# A helical minibinder against a GNAT acetyltransferase

The binder covered a patch of strands, loops and one helix on a GNAT family acetyltransferase from Terracoccus luteus. The surface was hydrophobic in the middle, with charged side chains around the rim. Structures and outcomes alike were computed, with binding judged from predicted interfaces rather than measured.

Target: MSDAAGQDRWLIELGDVTDPASEALLRRLVVELLERAAGEGASPSPDELEDGWDRLRRDDLAPPTGVFVVARRGGEDGPLVGCVGLLRQRGSDRGRSAELRHLYVRPAERGTGVAPGLLASAEEVARVWGARQVRAVVRDEQVEARSLLVRNGWRADPACGDGRLTLELG

Starting binder: SEEELVEMLIELIEEQLEAFKEFVEENADEEDEEERARKMFLAVIRLFALVQDKMEYLSDEHAKKVKKKVRKFYKKVRKIFRSQ

Folding the sequences together gives this model.
Amino acid sequence: MSDAAGQDRWLIELGDVTDPASEALLRRLVVELLERAAGEGASPSPDELEDGWDRLRRDDLAPPTGVFVVARRGGEDGPLVGCVGLLRQRGSDRGRSAELRHLYVRPAERGTGVAPGLLASAEEVARVWGARQVRAVVRDEQVEARSLLVRNGWRADPACGDGRLTLELG
Amino acid sequence: SEEELVEMLIELIEEQLEAFKEFVEENADEEDEEERARKMFLAVIRLFALVQDKMEYLSDEHAKKVKKKVRKFYKKVRKIFRSQ
């Protein structure tokens, strides 16, 4: 969160994946993931981009079974600078869990506190949902997201290898 | 019956919209814009948790009906939130 002067502040708010600004932000995430997976200098084809978008939007990130959270800079008409999704899982004999999806911050906004703010908001939602744990699959190429999660108490599952991180709530 | 539960949940959703409007009015004077936004954000999340817990007892068909109403309610709540 920013307490910077005036009109440059950003705030966490409830989002909707069907908003054009949200779609644009999520499509940037898809582009970044595909570019990192392909290596520097590679550009994903239009078909690869559309496939990635189709897979991403299969997540039902809308109440009541999910939520989409955004960070917006500069007031009501300001740009979205980051997002995170959360899926509410059904309870089990090990308790209720949540799945964190699509944590993303625009490159120009990294290092400004937006990603930690989004993560904190998602964890609070999971607590309100009564979840005992939150899970995420974070690929190796998502270096910034993985580092942030680990710094915030998320731990790798030794049985699952790279990619899966879990936060115990308490 | 599931039909009675669906009707109850729809009524709950509608009552929660009015409660949310009252909550917004009660917090209109919060000077800390970030704290006001956080309070409103969490209030909405708590409302949905109540509905979700009850939806787990519904068939997929009935759950779809309730989900549609929740999404209409969500659009109204977001409009109120953004106007603050």
């Amino acid at each position: 969160m920013s307490d910077a002067a005036g009109q440059d502040r950003w705030l966490i708010e409830l989002g909707d994946v069907t908003d054009p600004a949200s779609e644009a932000l999520l499509r940037r995430l898809v582009v970044e993931l595909l570019e990192r997976a392909a290596g520097e200098g590679a550009s994903p084809s239009p078909d690869e981009l559309e496939d990635g978008w189709d897979r991403l939007r299969r997540d039902d990130l809308a109440p009541p079974t999910g939520v989409f959270v955004v960070a917006r800079r500069g007031g009501e008409d300001g740009p979205l600078v980051g997002c995170v999704g959360l899926l509410r899982q059904r309870g089990s004999d090990r308790g209720r869990s949540a799945e964190l999806r699509h944590l993303y911050v625009r490159p120009a906004e990294r290092g400004t506190g937006v990603a930690p703010g989004l993560l904190a908001s998602a964890e609070e939602v999971a607590r309100v949902w009564g979840a005992r744990q939150v899970r995420a699959v974070v690929r190796d190429e998502q270096v910034e997201a993985r580092s942030l999660l680990v710094r915030n108490g998320w731990r790798a599952d030794p049985a699952c290898g790279d990619g899966r991180l879990t936060l115990e709530l308490g | 019956s599931e039909e009675e539960l669906v009707e109850m949940l729809i009524e709950l959703i509608e009552e929660q919209l009015e409660a949310f409007k009252e909550f917004v009015e009660e917090n209109a004077d919060e000077e800390d814009e970030e704290e006001r936004a956080r309070k409103m954000f969490l209030a909405v999340i708590r409302l949905f948790a109540l509905v979700q817990d009850k939806m787990e007892y519904l068939s997929d068909e009935h759950a779809k009906k309730v989900k549609k109403k929740v999404r209409k309610f969500y659009k109204k709540v977001r409009k109120i939130f953004r106007s603050q």

Mutations were always in the binder, and the contact partners named are the target's. Each mutant was built on the running best and compared with it.

## The proline loop and the acidic rim

The first mutant had proline in place of Glu33, which lay against Leu11, and tyrosine in place of Phe48, which rested on Pro63 and Pro64. Predicted binding was weaker. The proline met Arg9 instead, and the tyrosine kept only Pro63, perhaps because its hydroxyl suited this nonpolar spot poorly.

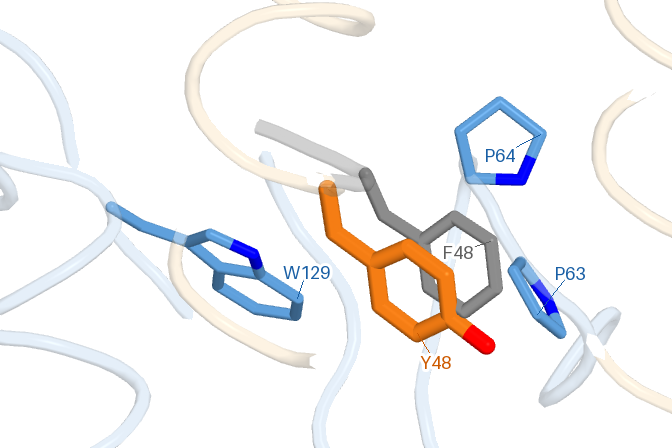
Tyrosine (orange) in place of Phe48 (gray), with target residues Pro63, Pro64 and Trp129 (blue). Each close-up shows one of several predicted models, with close polar atoms joined by dashes; the description keeps to bonds found in a majority of the models.

Next came glycine in place of Ala49, whose backbone hydrogen-bonded to Arg88, leucine in place of Met55, on Pro64, and lysine in place of Arg78. That arginine bonded to Leu14's backbone, lay along Gly15 and paired with Asp16 and Asp19. The predicted effect was negative. Glycine and leucine preserved their contacts, but lysine kept only Asp19, suggesting that charge alone could not replace arginine's broad guanidinium group.

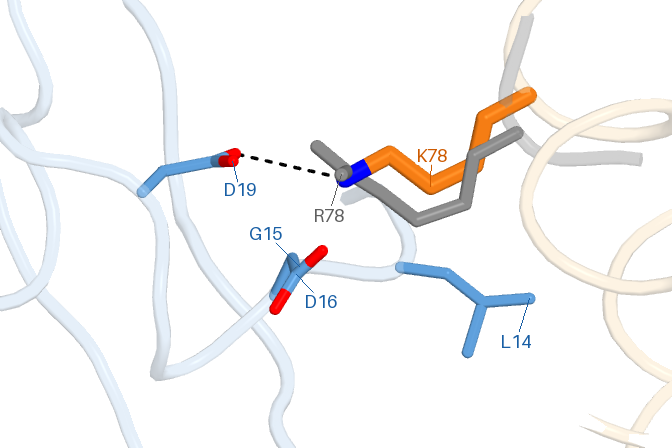
Lysine in place of Arg78, with the target's Leu14, Gly15, Asp16 and Asp19.

Another mutant combined leucine in place of Phe48, threonine in place of Arg78 and tyrosine in place of Phe81, which touched Glu13. Predicted affinity decreased sharply. No reliable pose emerged, so the loss could not be traced to particular contacts.

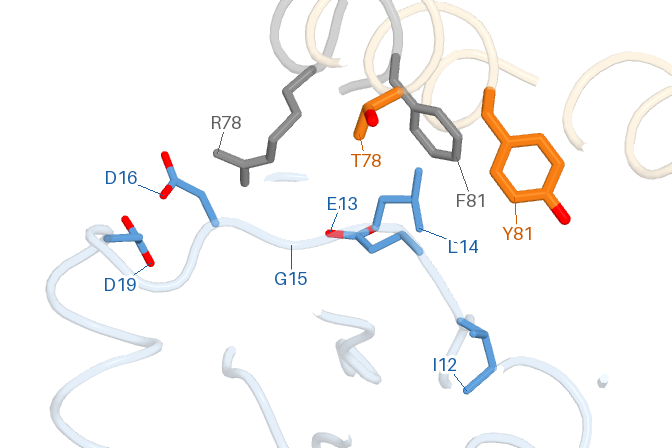
Threonine in place of Arg78 and tyrosine in place of Phe81, with target residues Ile12 through Asp16 and Asp19.

## The valine patch and its surroundings

Phenylalanine went in place of both Ile45, nestled against Val67, Val125 and Val128, and Lys67, which formed a salt bridge with Asp60. This was predicted to destabilize the complex greatly. The binder could not be placed with confidence, though crowding of the valines by a rigid ring seemed plausible.

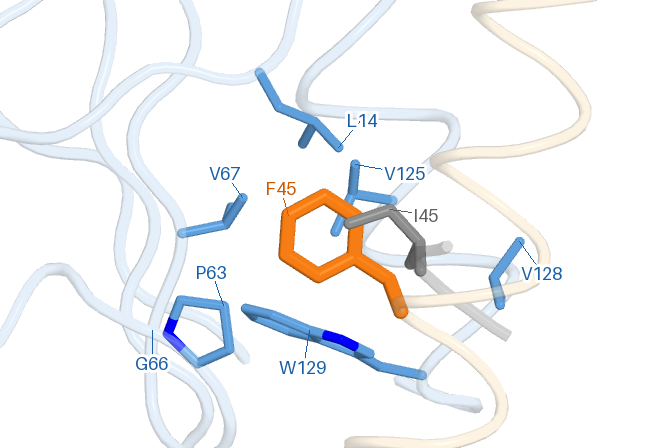
Phenylalanine in place of Ile45, laid onto the earlier pose, with the target's Val67, Val125, Val128 and Trp129.

Alanine in place of Glu34, which touched Met1 and Leu11, accompanied asparagine in place of Lys67, Asp60's partner. Predicted binding was essentially unchanged, and the starting design stayed the running best. Both new residues merely grazed the target, so the old contacts probably contributed little.

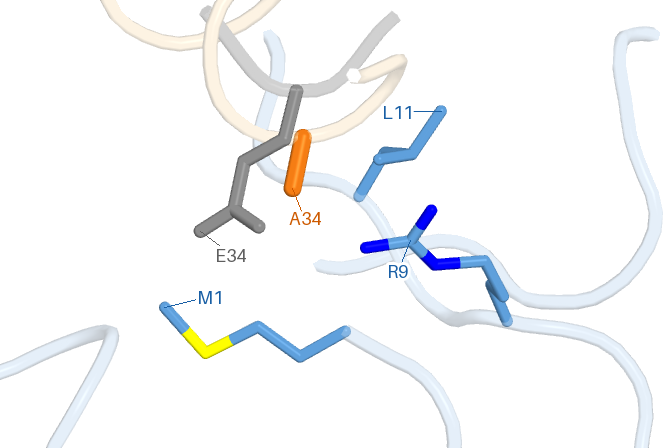
Alanine in place of Glu34, with the target's Met1, Arg9 and Leu11.

The next mutant had glycine in place of Ala49, by Arg88, serine in place of Gln52, which lay on Pro64, Thr65 and Arg88, and leucine in place of Lys67. It was more likely to bind, by the model, and became the running best. Serine hydrogen-bonded to Pro64's backbone, while glycine and leucine made only glancing contacts. The binder's Ile45 gained a backbone hydrogen bond to Trp129, and its Val51 reached Pro64. Smaller side chains may have let the helix settle closer, although no mutation was tested alone.

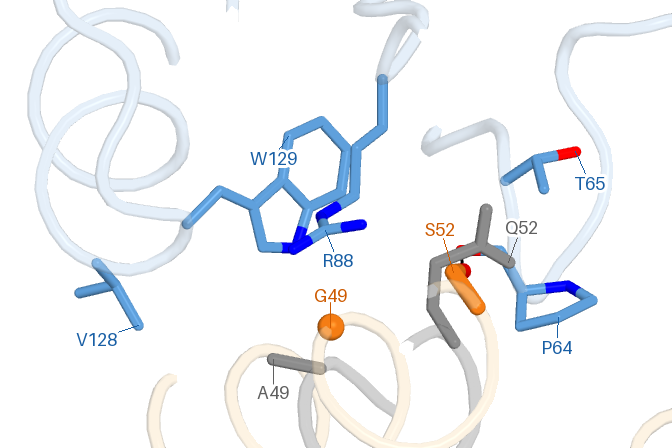
Serine in place of Gln52 and glycine in place of Ala49, with the target's Pro64, Thr65, Arg88, Val128 and Trp129.

Onto this design went lysine in place of Arg46, which leaned on Val128, and tyrosine in place of Phe48, now touching Val67 as well as both prolines. Predicted binding was much weaker. Lysine retained Val128, but tyrosine touched Leu14 and Pro63, and the binder's Val51 and Val70 lost Pro64. Tyrosine here again appeared to disturb the fit around that proline.

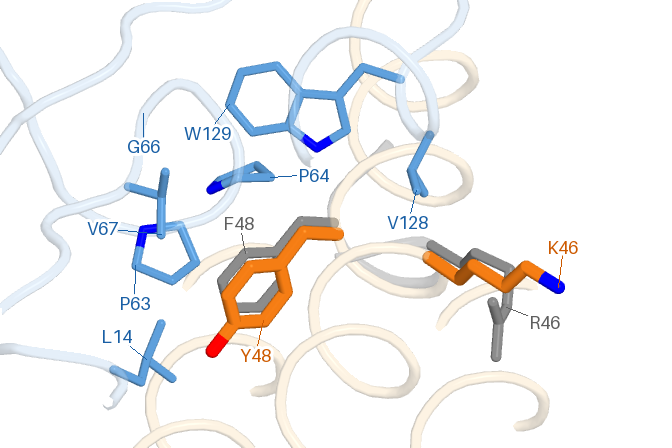
Tyrosine in place of Phe48 and lysine in place of Arg46, with the target's Leu14, Pro63, Pro64, Val67 and Val128.

## The charged edges

Serine in place of Glu34 and glutamine in place of Glu56 changed residues that only brushed the target, at Met1 and around Arg90 and Arg96 respectively. Predicted affinity decreased. Neither newcomer held a steady contact. Removing negative charge near the arginines may have mattered, but the contacts explained little.

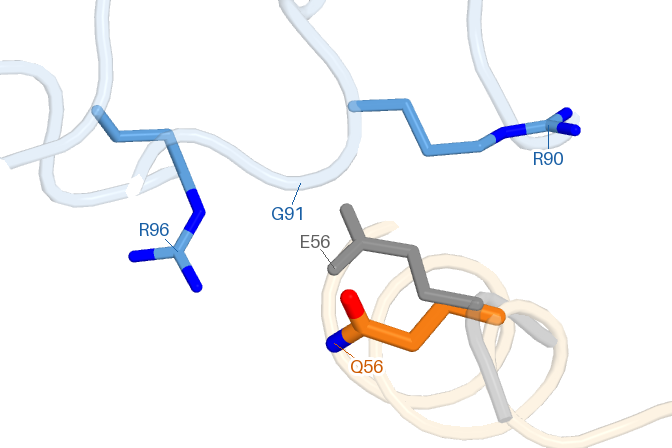
Glutamine in place of Glu56, with the target's Arg90, Gly91 and Arg96.

Serine then went in place of Val51, on Pro64, asparagine in place of Asp53, paired with Arg88 and Arg96, and valine in place of Arg82, which bound Glu13 and Glu76's backbone. The predicted effect was strongly negative. Serine lost Pro64, asparagine kept just a hydrogen bond to Arg88, and valine scarcely reached the target. Lost packing and lost salt bridges could both have contributed.

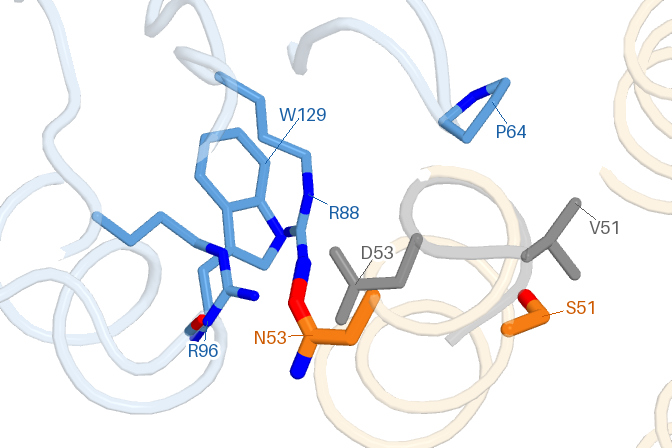
Asparagine in place of Asp53 and serine in place of Val51, with the target's Pro64, Arg88, Arg96 and Trp129.

Phenylalanine in place of Tyr74, which touched Leu14 and Pro63 and hydrogen-bonded to Gly15's backbone, came with glutamate in place of Arg78, Asp19's partner. By the model, this mutant was far less likely to bind. It had no dependable pose. Presumably the missing hydroxyl, an acid facing aspartates, or both were responsible.

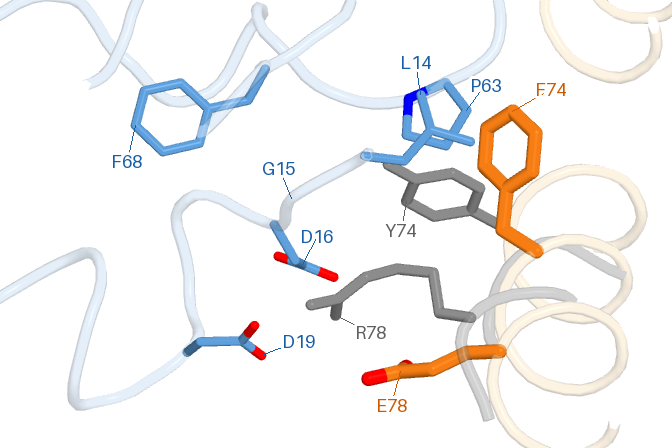
Phenylalanine in place of Tyr74 and glutamate in place of Arg78, laid onto the earlier pose, with the target's Leu14, Gly15, Asp16, Asp19 and Pro63.

Aspartate in place of Ser52, which contacted Pro64 and Arg88, was paired with lysine in place of Arg78, beside Leu14, Gly15 and Asp19. Predicted binding weakened. Aspartate hydrogen-bonded to Thr65 and formed salt bridges with Arg88 and Arg94, whereas lysine held only Asp16. Losing arginine's grip on the backbone seemed the likelier cost.

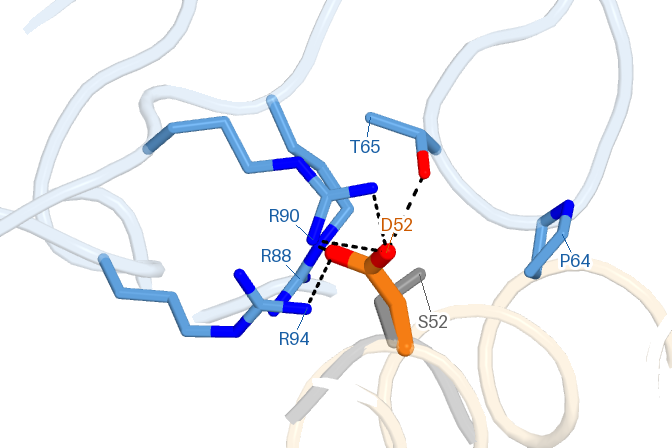
Aspartate in place of Ser52, with the target's Pro64, Thr65, Arg88, Arg90 and Arg94.

## Around the target's Leu14 and Val125

Leucine in place of Phe41, which sat on Leu14, Val69 and Val125, came with glutamine, the original residue, in place of Ser52, by Pro64 and Arg88. The pair was predicted to stabilize the complex, giving a new running best. Leucine kept the ring's partners and added Ile12, glutamine hydrogen-bonded to Arg88, and the binder's Leu42 reached Val125. Snugger packing or the new hydrogen bonds could have explained the gain.

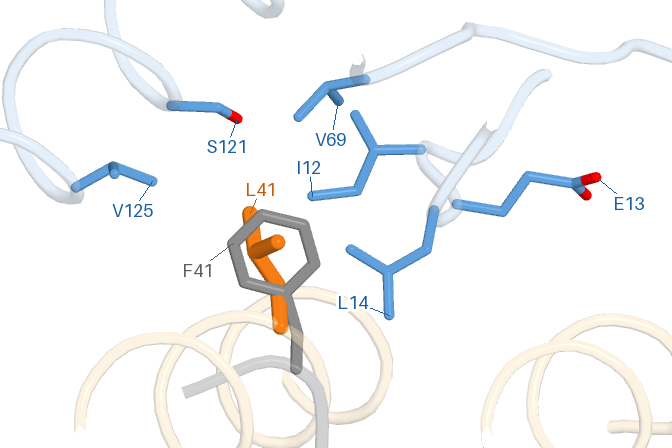
Leucine in place of Phe41, with the target's Ile12, Leu14, Val69 and Val125.

The following mutant carried leucine in place of Tyr74 and lysine in place of Arg78, residues that bonded to the backbones of Gly15 and Leu14 respectively. Predicted affinity decreased steeply. Leucine touched only Pro63, and although lysine paired with Asp16 and Asp19, the backbone bonds were gone. Salt bridges apparently could not compensate.

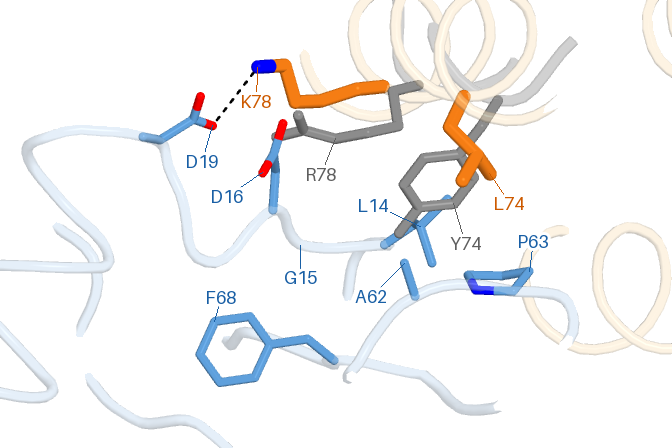
Lysine in place of Arg78 and leucine in place of Tyr74, with the target's Leu14, Gly15, Asp16, Asp19 and Pro63.

Phenylalanine in place of Leu67, now resting on Pro64, was combined with aspartate in place of Tyr74, which spanned Leu14 and Pro63. The predicted effect was large and negative. The binder shifted, bringing phenylalanine to Pro63 and aspartate to Glu13 and Leu14's backbone. A short acid was probably a poor substitute for a ring between nonpolar partners.

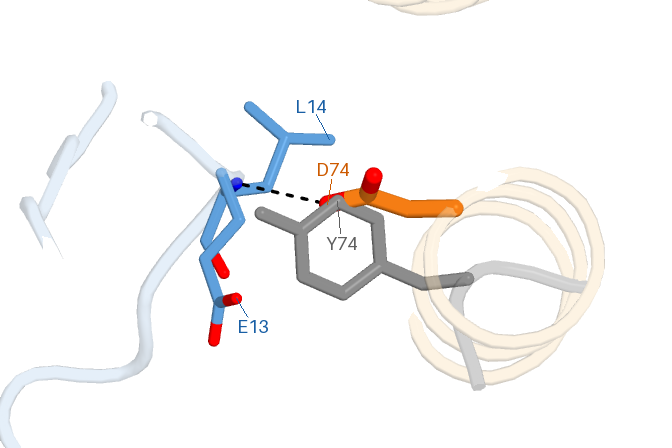
Aspartate in place of Tyr74, with the old binder laid onto the new pose, beside the target's Glu13 and Leu14.

Alanine went in place of Ile45, which contacted Val67, Val125, Val128 and Trp129, and aspartate in place of Gln52, on Thr65 and Arg88. Predicted binding was stronger, and this became the running best. Alanine kept Val125 and the backbone bond to Trp129. Aspartate hydrogen-bonded to Thr65 and paired with Arg88 and Arg90, although the binder's salt bridges to Arg96 disappeared. Unlike the earlier mutant with aspartate here, this one retained Arg78, which may have let the charge pairing pay off, but alanine could also have helped.

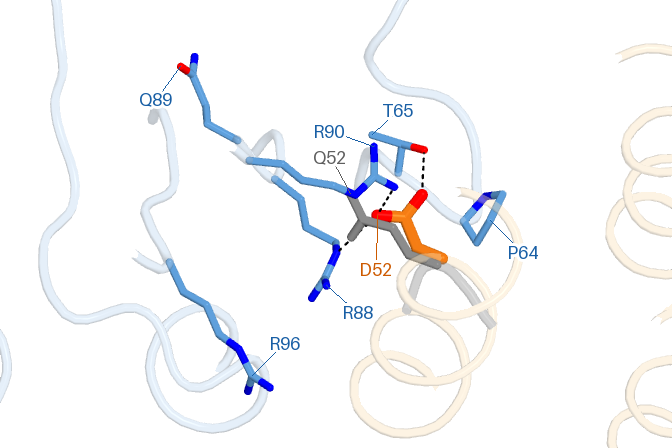
Aspartate in place of Gln52, with the target's Pro64, Thr65, Arg88 and Arg90.

## The interface as a whole

That mutant was the best overall, with a confidently modelled interface and much stronger predicted binding than the start. It carried Leu41, Ala45, Gly49, Asp52 and Leu67 as its mutations.

Final binder: SEEELVEMLIELIEEQLEAFKEFVEENADEEDEEERARKMLLAVARLFGLVDDKMEYLSDEHAKKVLKKVRKFYKKVRKIFRSQ

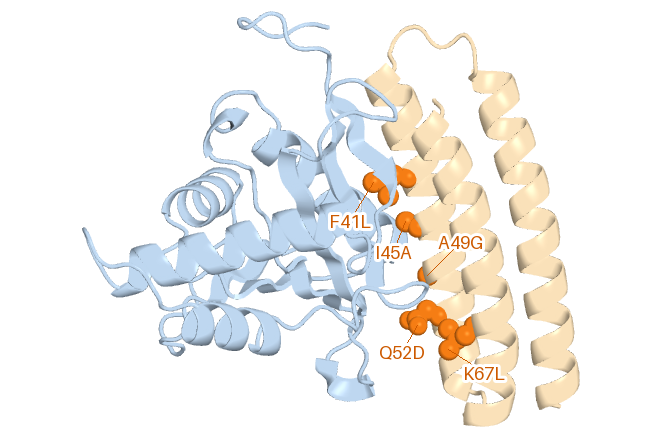
The final complex, with the target pale blue, the binder pale orange and side chains that differ from the start as orange spheres.

Since mutations always came in groups, the lessons for individual positions remained inferences. The predictions favored modest side chains along the binder's second helix: leucine at 41 against the target's Leu14 and valines, alanine at 45 and glycine at 49. They favored nonpolar Phe48 and Val51 on the proline loop, and acids at 52, 53 and 56 facing the target's Arg88 and Arg90. On the third helix, Tyr74 and Arg78 seemed to anchor the binder through hydrogen bonds to the target's Gly15 and Leu14 backbone.

The changes to avoid, by these predictions, were phenylalanine at 45 or 67, tyrosine or leucine at 48, neutralizing the acids facing the arginines, and replacing Tyr74 or Arg78, even with a close chemical relative.